The site on this Asgard-group GTP-binding protein poses a mixed chemical problem. Hydrophobic side chains on its strands lie beside loops rich in charged and polar residues, so a binder must cover a nonpolar patch while accommodating groups that are costly to remove from water. The binder here is a nanobody (VHH), examined as a ranked series of variants. All structures and changes in binding are computational predictions, not experimental observations.

Target sequence: MSESTKPSKPKKIAKILIMGLDNSGKTSILLSLQKSVNQKKINLLTYYSLKPTPGLNIISIDKQDTRFNIWELGGQQQYRDEYLQDLEKYIQETSKFIYVIDVQDIDRYVEALQYFEDIFKHFNEQDRKKIQLSIFLHKFDPGLDEEPNFSYKTVSTRLTDKISSMIPSDVNYNIFKTTIYTIFEKKLLESVSDEFFTIL

Starting nanobody: QVQLVESGGGMVQPGGSLRLSCAASGFTFSNYAMSWVRRAPGKGPEWVSYIFFGVNVGIYADSVKGRFTISRDNAKNTLYLQMNSLKPEDTALYYCAREVFDGGLEIDYWGQGTQVTVSS

Numbering is sequential along each chain and follows no antibody scheme. Initially, the binder's framework meets the target loop from P7 to K11, CDR2 covers the strand surface around target I58, N69 and W71, and CDR3 reaches target K12, I13 and the loop from E93 to S95. Each step compares one replacement in the binder with the incumbent, the best design so far.

## Step 1: L105->I

The L105->I variant's predicted grip on the target is looser than before. In CDR3, L105 forms a backbone-to-backbone hydrogen bond with target I13 and packs against I13 and E93. The isoleucine variant has no reliable pose, but branching closer to the backbone may disturb this pairing. L105 stays.

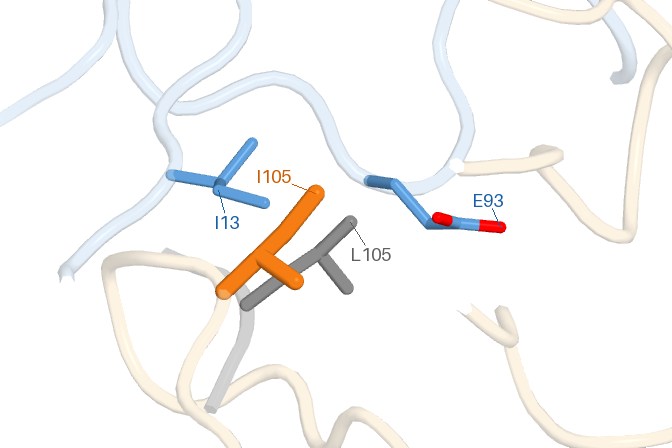
L105->I beside target I13 and E93, with the old side chain gray, the new one orange and target residues blue. Dashes in these pictures mark polar contacts in a single prediction; the text counts only contacts that most of the models share.

## Step 2: A33->H

Relative to the incumbent, A33->H is predicted to bind worse. A33 in CDR1 only grazes target E93, and the histidine variant cannot be placed with confidence. One possibility is that the ring needs more room than this position offers. Alanine is retained.

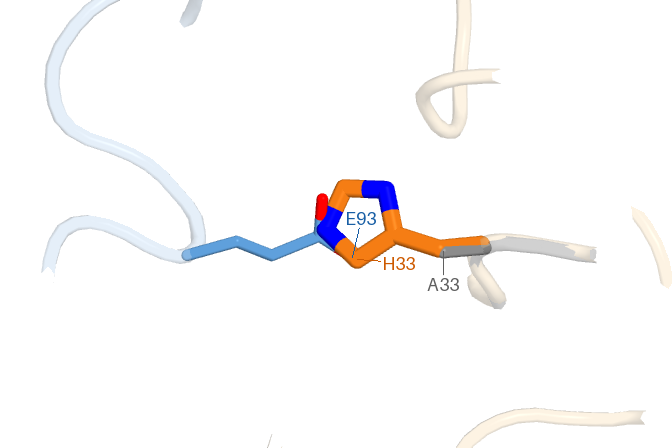
A33->H near target E93, with the variant laid onto the earlier design's pose.

## Step 3: F52->N

Modelled engagement of the target wanes with F52->N. The CDR2 phenylalanine lies against target K15, W71 and E93. The variant's pose is uncertain, but a small polar amide is unlikely to replace the broad packing surface of a ring. F52 is kept.

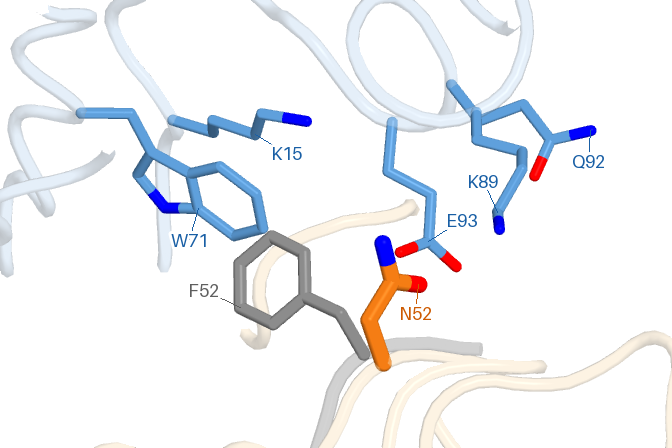
F52->N overlaid on the earlier pose, among target K15, W71, K89, Q92 and E93.

## Step 4: I107->L

In this model, I107->L appears to leave the binder worse at binding the target. I107 in CDR3 rests on target P10, whereas the leucine variant yields no dependable pose. Because the two residues are isomers, shape probably matters here beyond hydrophobicity. The starting design remains the incumbent.

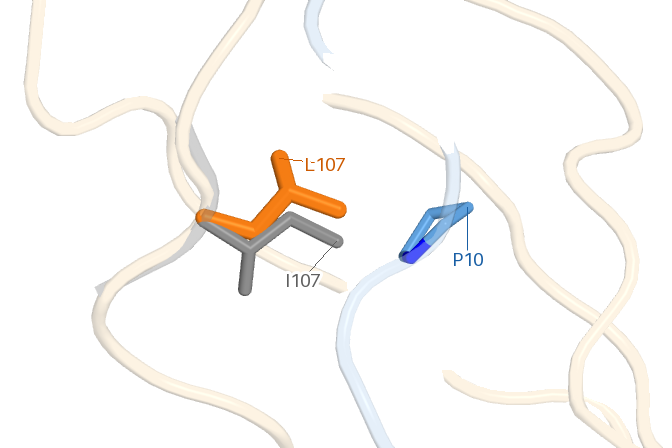
I107->L overlaid on the earlier pose, next to target P10.

## Step 5: G104->V

The G104->V variant seems, by computation, to bind more strongly than the incumbent. Glycine at this CDR3 position only brushes target I13 and S95, while valine packs against target K12. The binder also gains a hydrogen bond from its F53 backbone to target E93 and a salt bridge from D102 to target K130, though W47 loses contact with target I13 and F101 with K130.

Valine may help by covering the aliphatic part of the lysine, by restricting a flexible loop, or both. The replacement is carried forward.

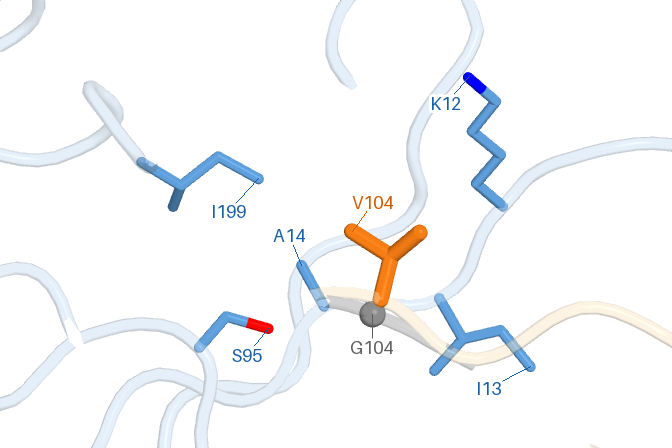
G104->V with target K12, I13, A14, S95 and I199.

## Step 6: Y109->F

Y109->F can be called neutral for predicted binding. Neither ring at this CDR3 position makes a lasting contact with the target, which suggests that the hydroxyl contributes little. Binder W47 regains its packing on target I13 without evident benefit, and the incumbent keeps Y109.

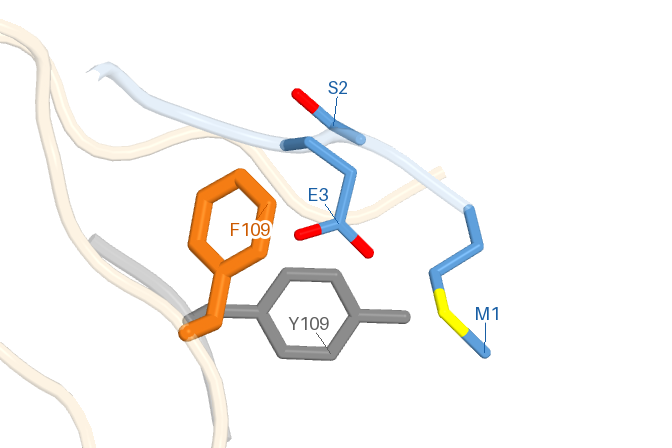
Y109->F with target M1, S2 and E3.

## Step 7: E99->L

The E99->L variant's computed grip is far tighter than before. Both side chains at this CDR3 position make only marginal contact with target I13. Elsewhere, binder L105 picks up packing against target E93, as in the starting design, and binder P45 loses target P7.

These contacts do not explain so large a gain. Leucine may avoid the cost of partly burying a carboxylate, or may support the CDR3 conformation better. The new incumbent carries L99 and V104.

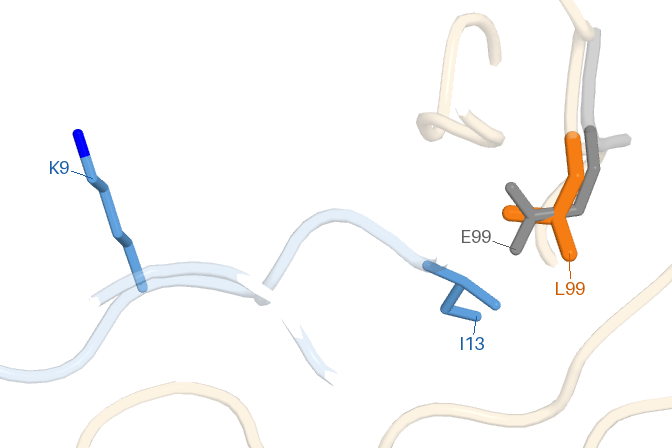
E99->L with target K9 and I13.

## Step 8: L105->W

Against the incumbent, L105->W is expected to bind far worse. Tryptophan preserves the backbone pairing with target I13 and the packing on I13 and E93, and adds a hydrogen bond to the E93 backbone. Binder G54 and W110 gain contacts with target Q92 and K9, respectively, while binder F52 loses target K15.

The added contacts give no warning of the decline. Taken with the isoleucine result, it suggests a space fitted to leucine, where a bulky indole may strain its neighbours. L105 stays.

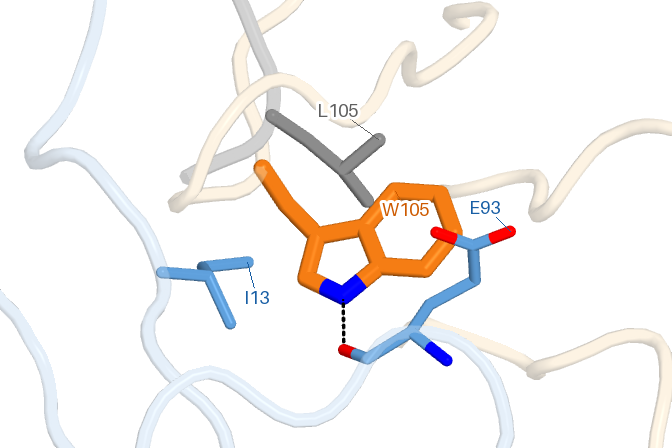
L105->W beside target I13 and E93.

## Step 9: G54->E

Predicted engagement falls sharply with G54->E. The CDR2 glycine scarcely reaches target K89, whereas glutamate packs against target Q92. The loop may depend on backbone angles that glycine adopts easily, or the new charge may be unwelcome near target E93. Glycine is retained.

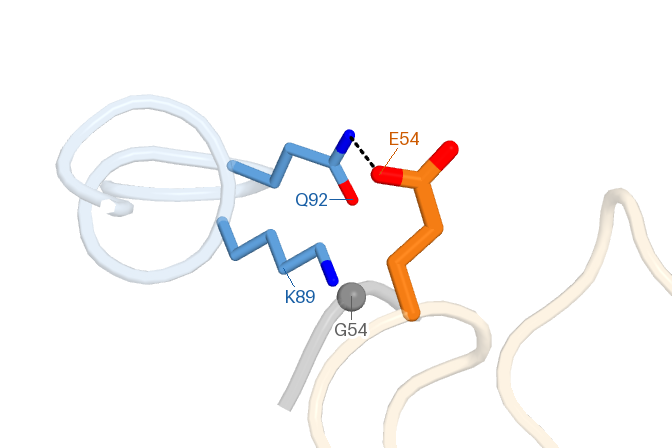
G54->E with target K89 and Q92.

## Step 10: F101->R

In the model, F101->R appears to leave the binder much worse at binding the target. F101 in CDR3 lies against target E93 and T94. Although arginine could in principle pair with that glutamate, no trustworthy pose emerges, suggesting that ring packing matters more here than complementary charge. The incumbent stands.

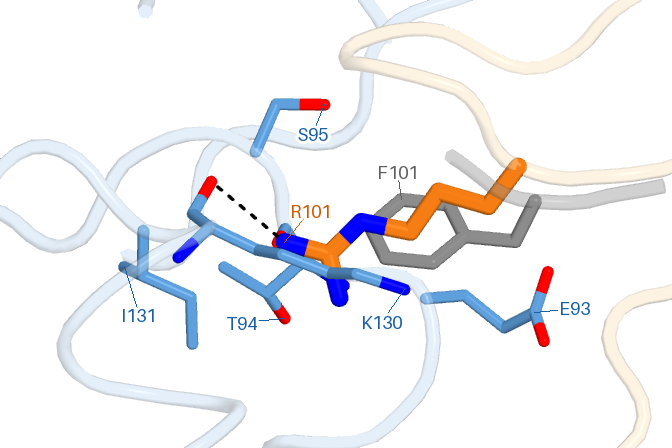
F101->R with target E93, T94, S95, K130 and I131.

## Step 11: A33->R

The prediction suggests that the A33->R variant binds far less strongly than the incumbent. Arginine turns alanine's glancing contact with target E93 into a salt bridge, and binder R39 gains a hydrogen bond to the backbone of target S8. However, binder F52 and L105 both lose their packing on E93, which may be worth more than the ion pair. The replacement is dropped.

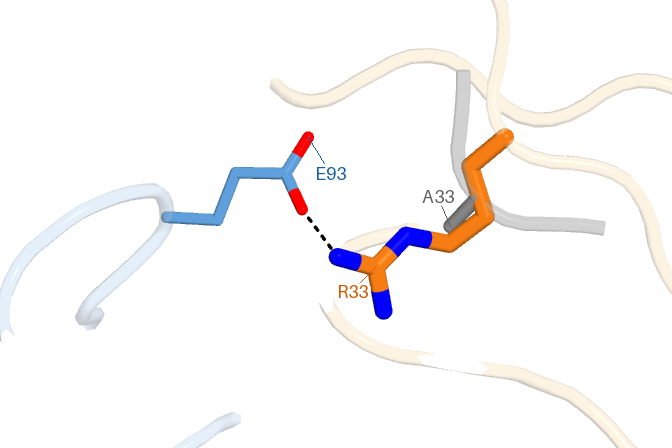
A33->R beside target E93.

## Step 12: A33->N

A33->N ranks as a heavy loser for predicted binding. Asparagine hydrogen-bonds to target E93, which alanine hardly contacts, and again binder F52 and L105 no longer pack on that residue. Histidine, arginine and asparagine are all larger and more polar than alanine, so this position probably needs to stay unobtrusive. A33 remains.

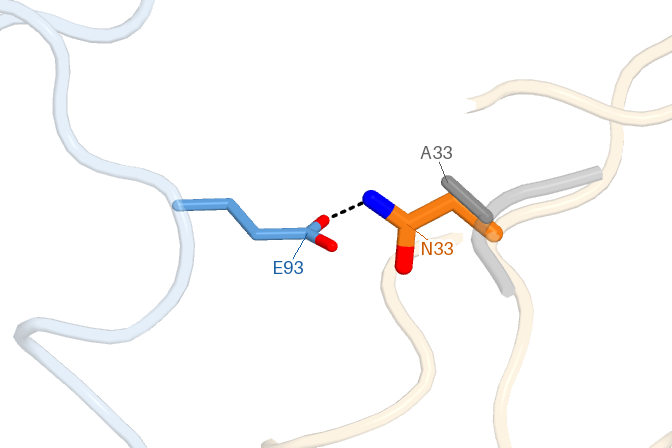
A33->N beside target E93.

## Step 13: E106->D

The E106->D variant's modelled grip is about as tight as before. Like the incumbent's glutamate, this CDR3 aspartate packs against target K12. It also forms a salt bridge with target K9, and binder W110 gains packing on the same lysine. Either acid seems to suit this basic stretch, and E106 is kept.

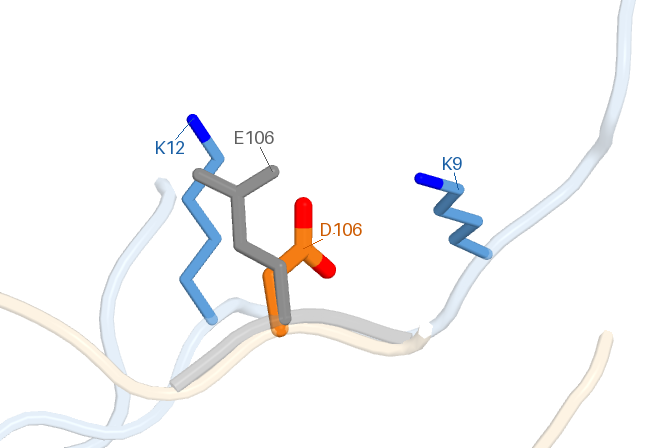
E106->D with target K9 and K12.

## Step 14: F101->D

Relative to the incumbent, F101->D is predicted to bind far worse. The ring that covers target E93 and T94 is gone, and the variant cannot be positioned reliably. Since both charges fare badly here, lost aromatic packing is a likelier shared cause than repulsion by E93. The incumbent is unchanged.

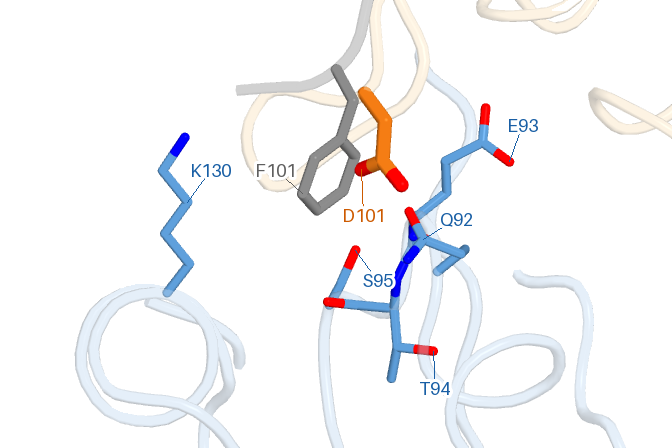
F101->D overlaid on the earlier pose, with target Q92, E93, T94, S95 and K130.

## Step 15: F101->Y

Computed engagement of the target intensifies with F101->Y. Tyrosine keeps phenylalanine's packing on target E93 and T94, extends it to K130 and hydrogen-bonds to the T94 backbone. Binder P45, V104 and L105 lose packing on target S8, K12 and E93, respectively. Retaining the ring while adding a polar anchor apparently outweighs those losses, and the replacement is carried forward.

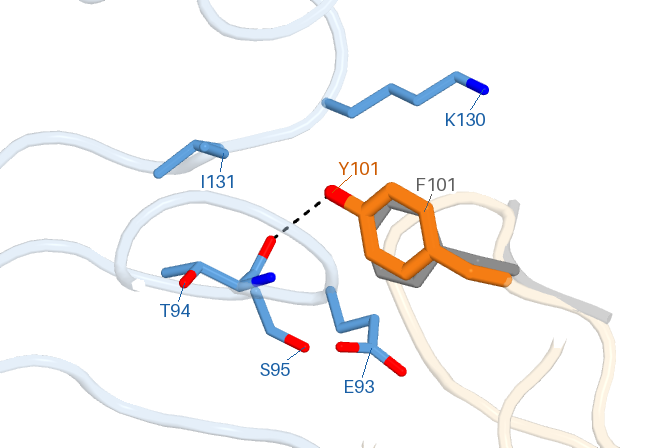
F101->Y with target E93, T94, S95, K130 and I131.

## The resulting design and the target's preferences

The best design overall combines E99->L, F101->Y and G104->V. It is predicted to bind far better than the start, and its interface is modelled with confidence.

Final nanobody: QVQLVESGGGMVQPGGSLRLSCAASGFTFSNYAMSWVRRAPGKGPEWVSYIFFGVNVGIYADSVKGRFTISRDNAKNTLYLQMNSLKPEDTALYYCARLVYDGVLEIDYWGQGTQVTVSS

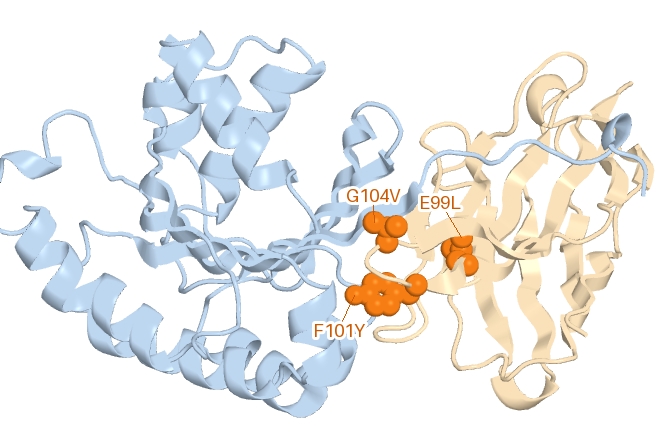
The whole final complex, with the target pale blue, the binder pale orange and the side chains from E99->L, F101->Y and G104->V as orange spheres.

The predictions favor a largely hydrophobic, closely fitted binder surface secured by polar contacts. In CDR2, Y50, F52, V55, V57 and I59 cover the target's strands around I13, I58, N69 and W71, while the binder's F53 and G54 backbones hydrogen-bond to target E93. Framework V37, P45, W47 and W110 surround target P10. Of these binder positions only 52 and 54 are tested, and they favor phenylalanine and glycine.

In CDR3, the model prefers nonpolar leucine at 99, valine at 104 and an aromatic ring at 101, with tyrosine the best tried. It favors leucine at 105, paired with target I13, and isoleucine at 107, against target P10, over their isomers. Binder D102 and E106 pair with target K130 and K9. Either acid serves at 106, and either tyrosine or phenylalanine at 109.

The predictions argue against larger polar residues at binder position 33, glutamate at 54 or 99, charge at 101, tryptophan at 105 and loss of the ring at 52. Around target E93 in particular, they favor keeping the aromatic packing of the binder over trading it for a new salt bridge or hydrogen bond.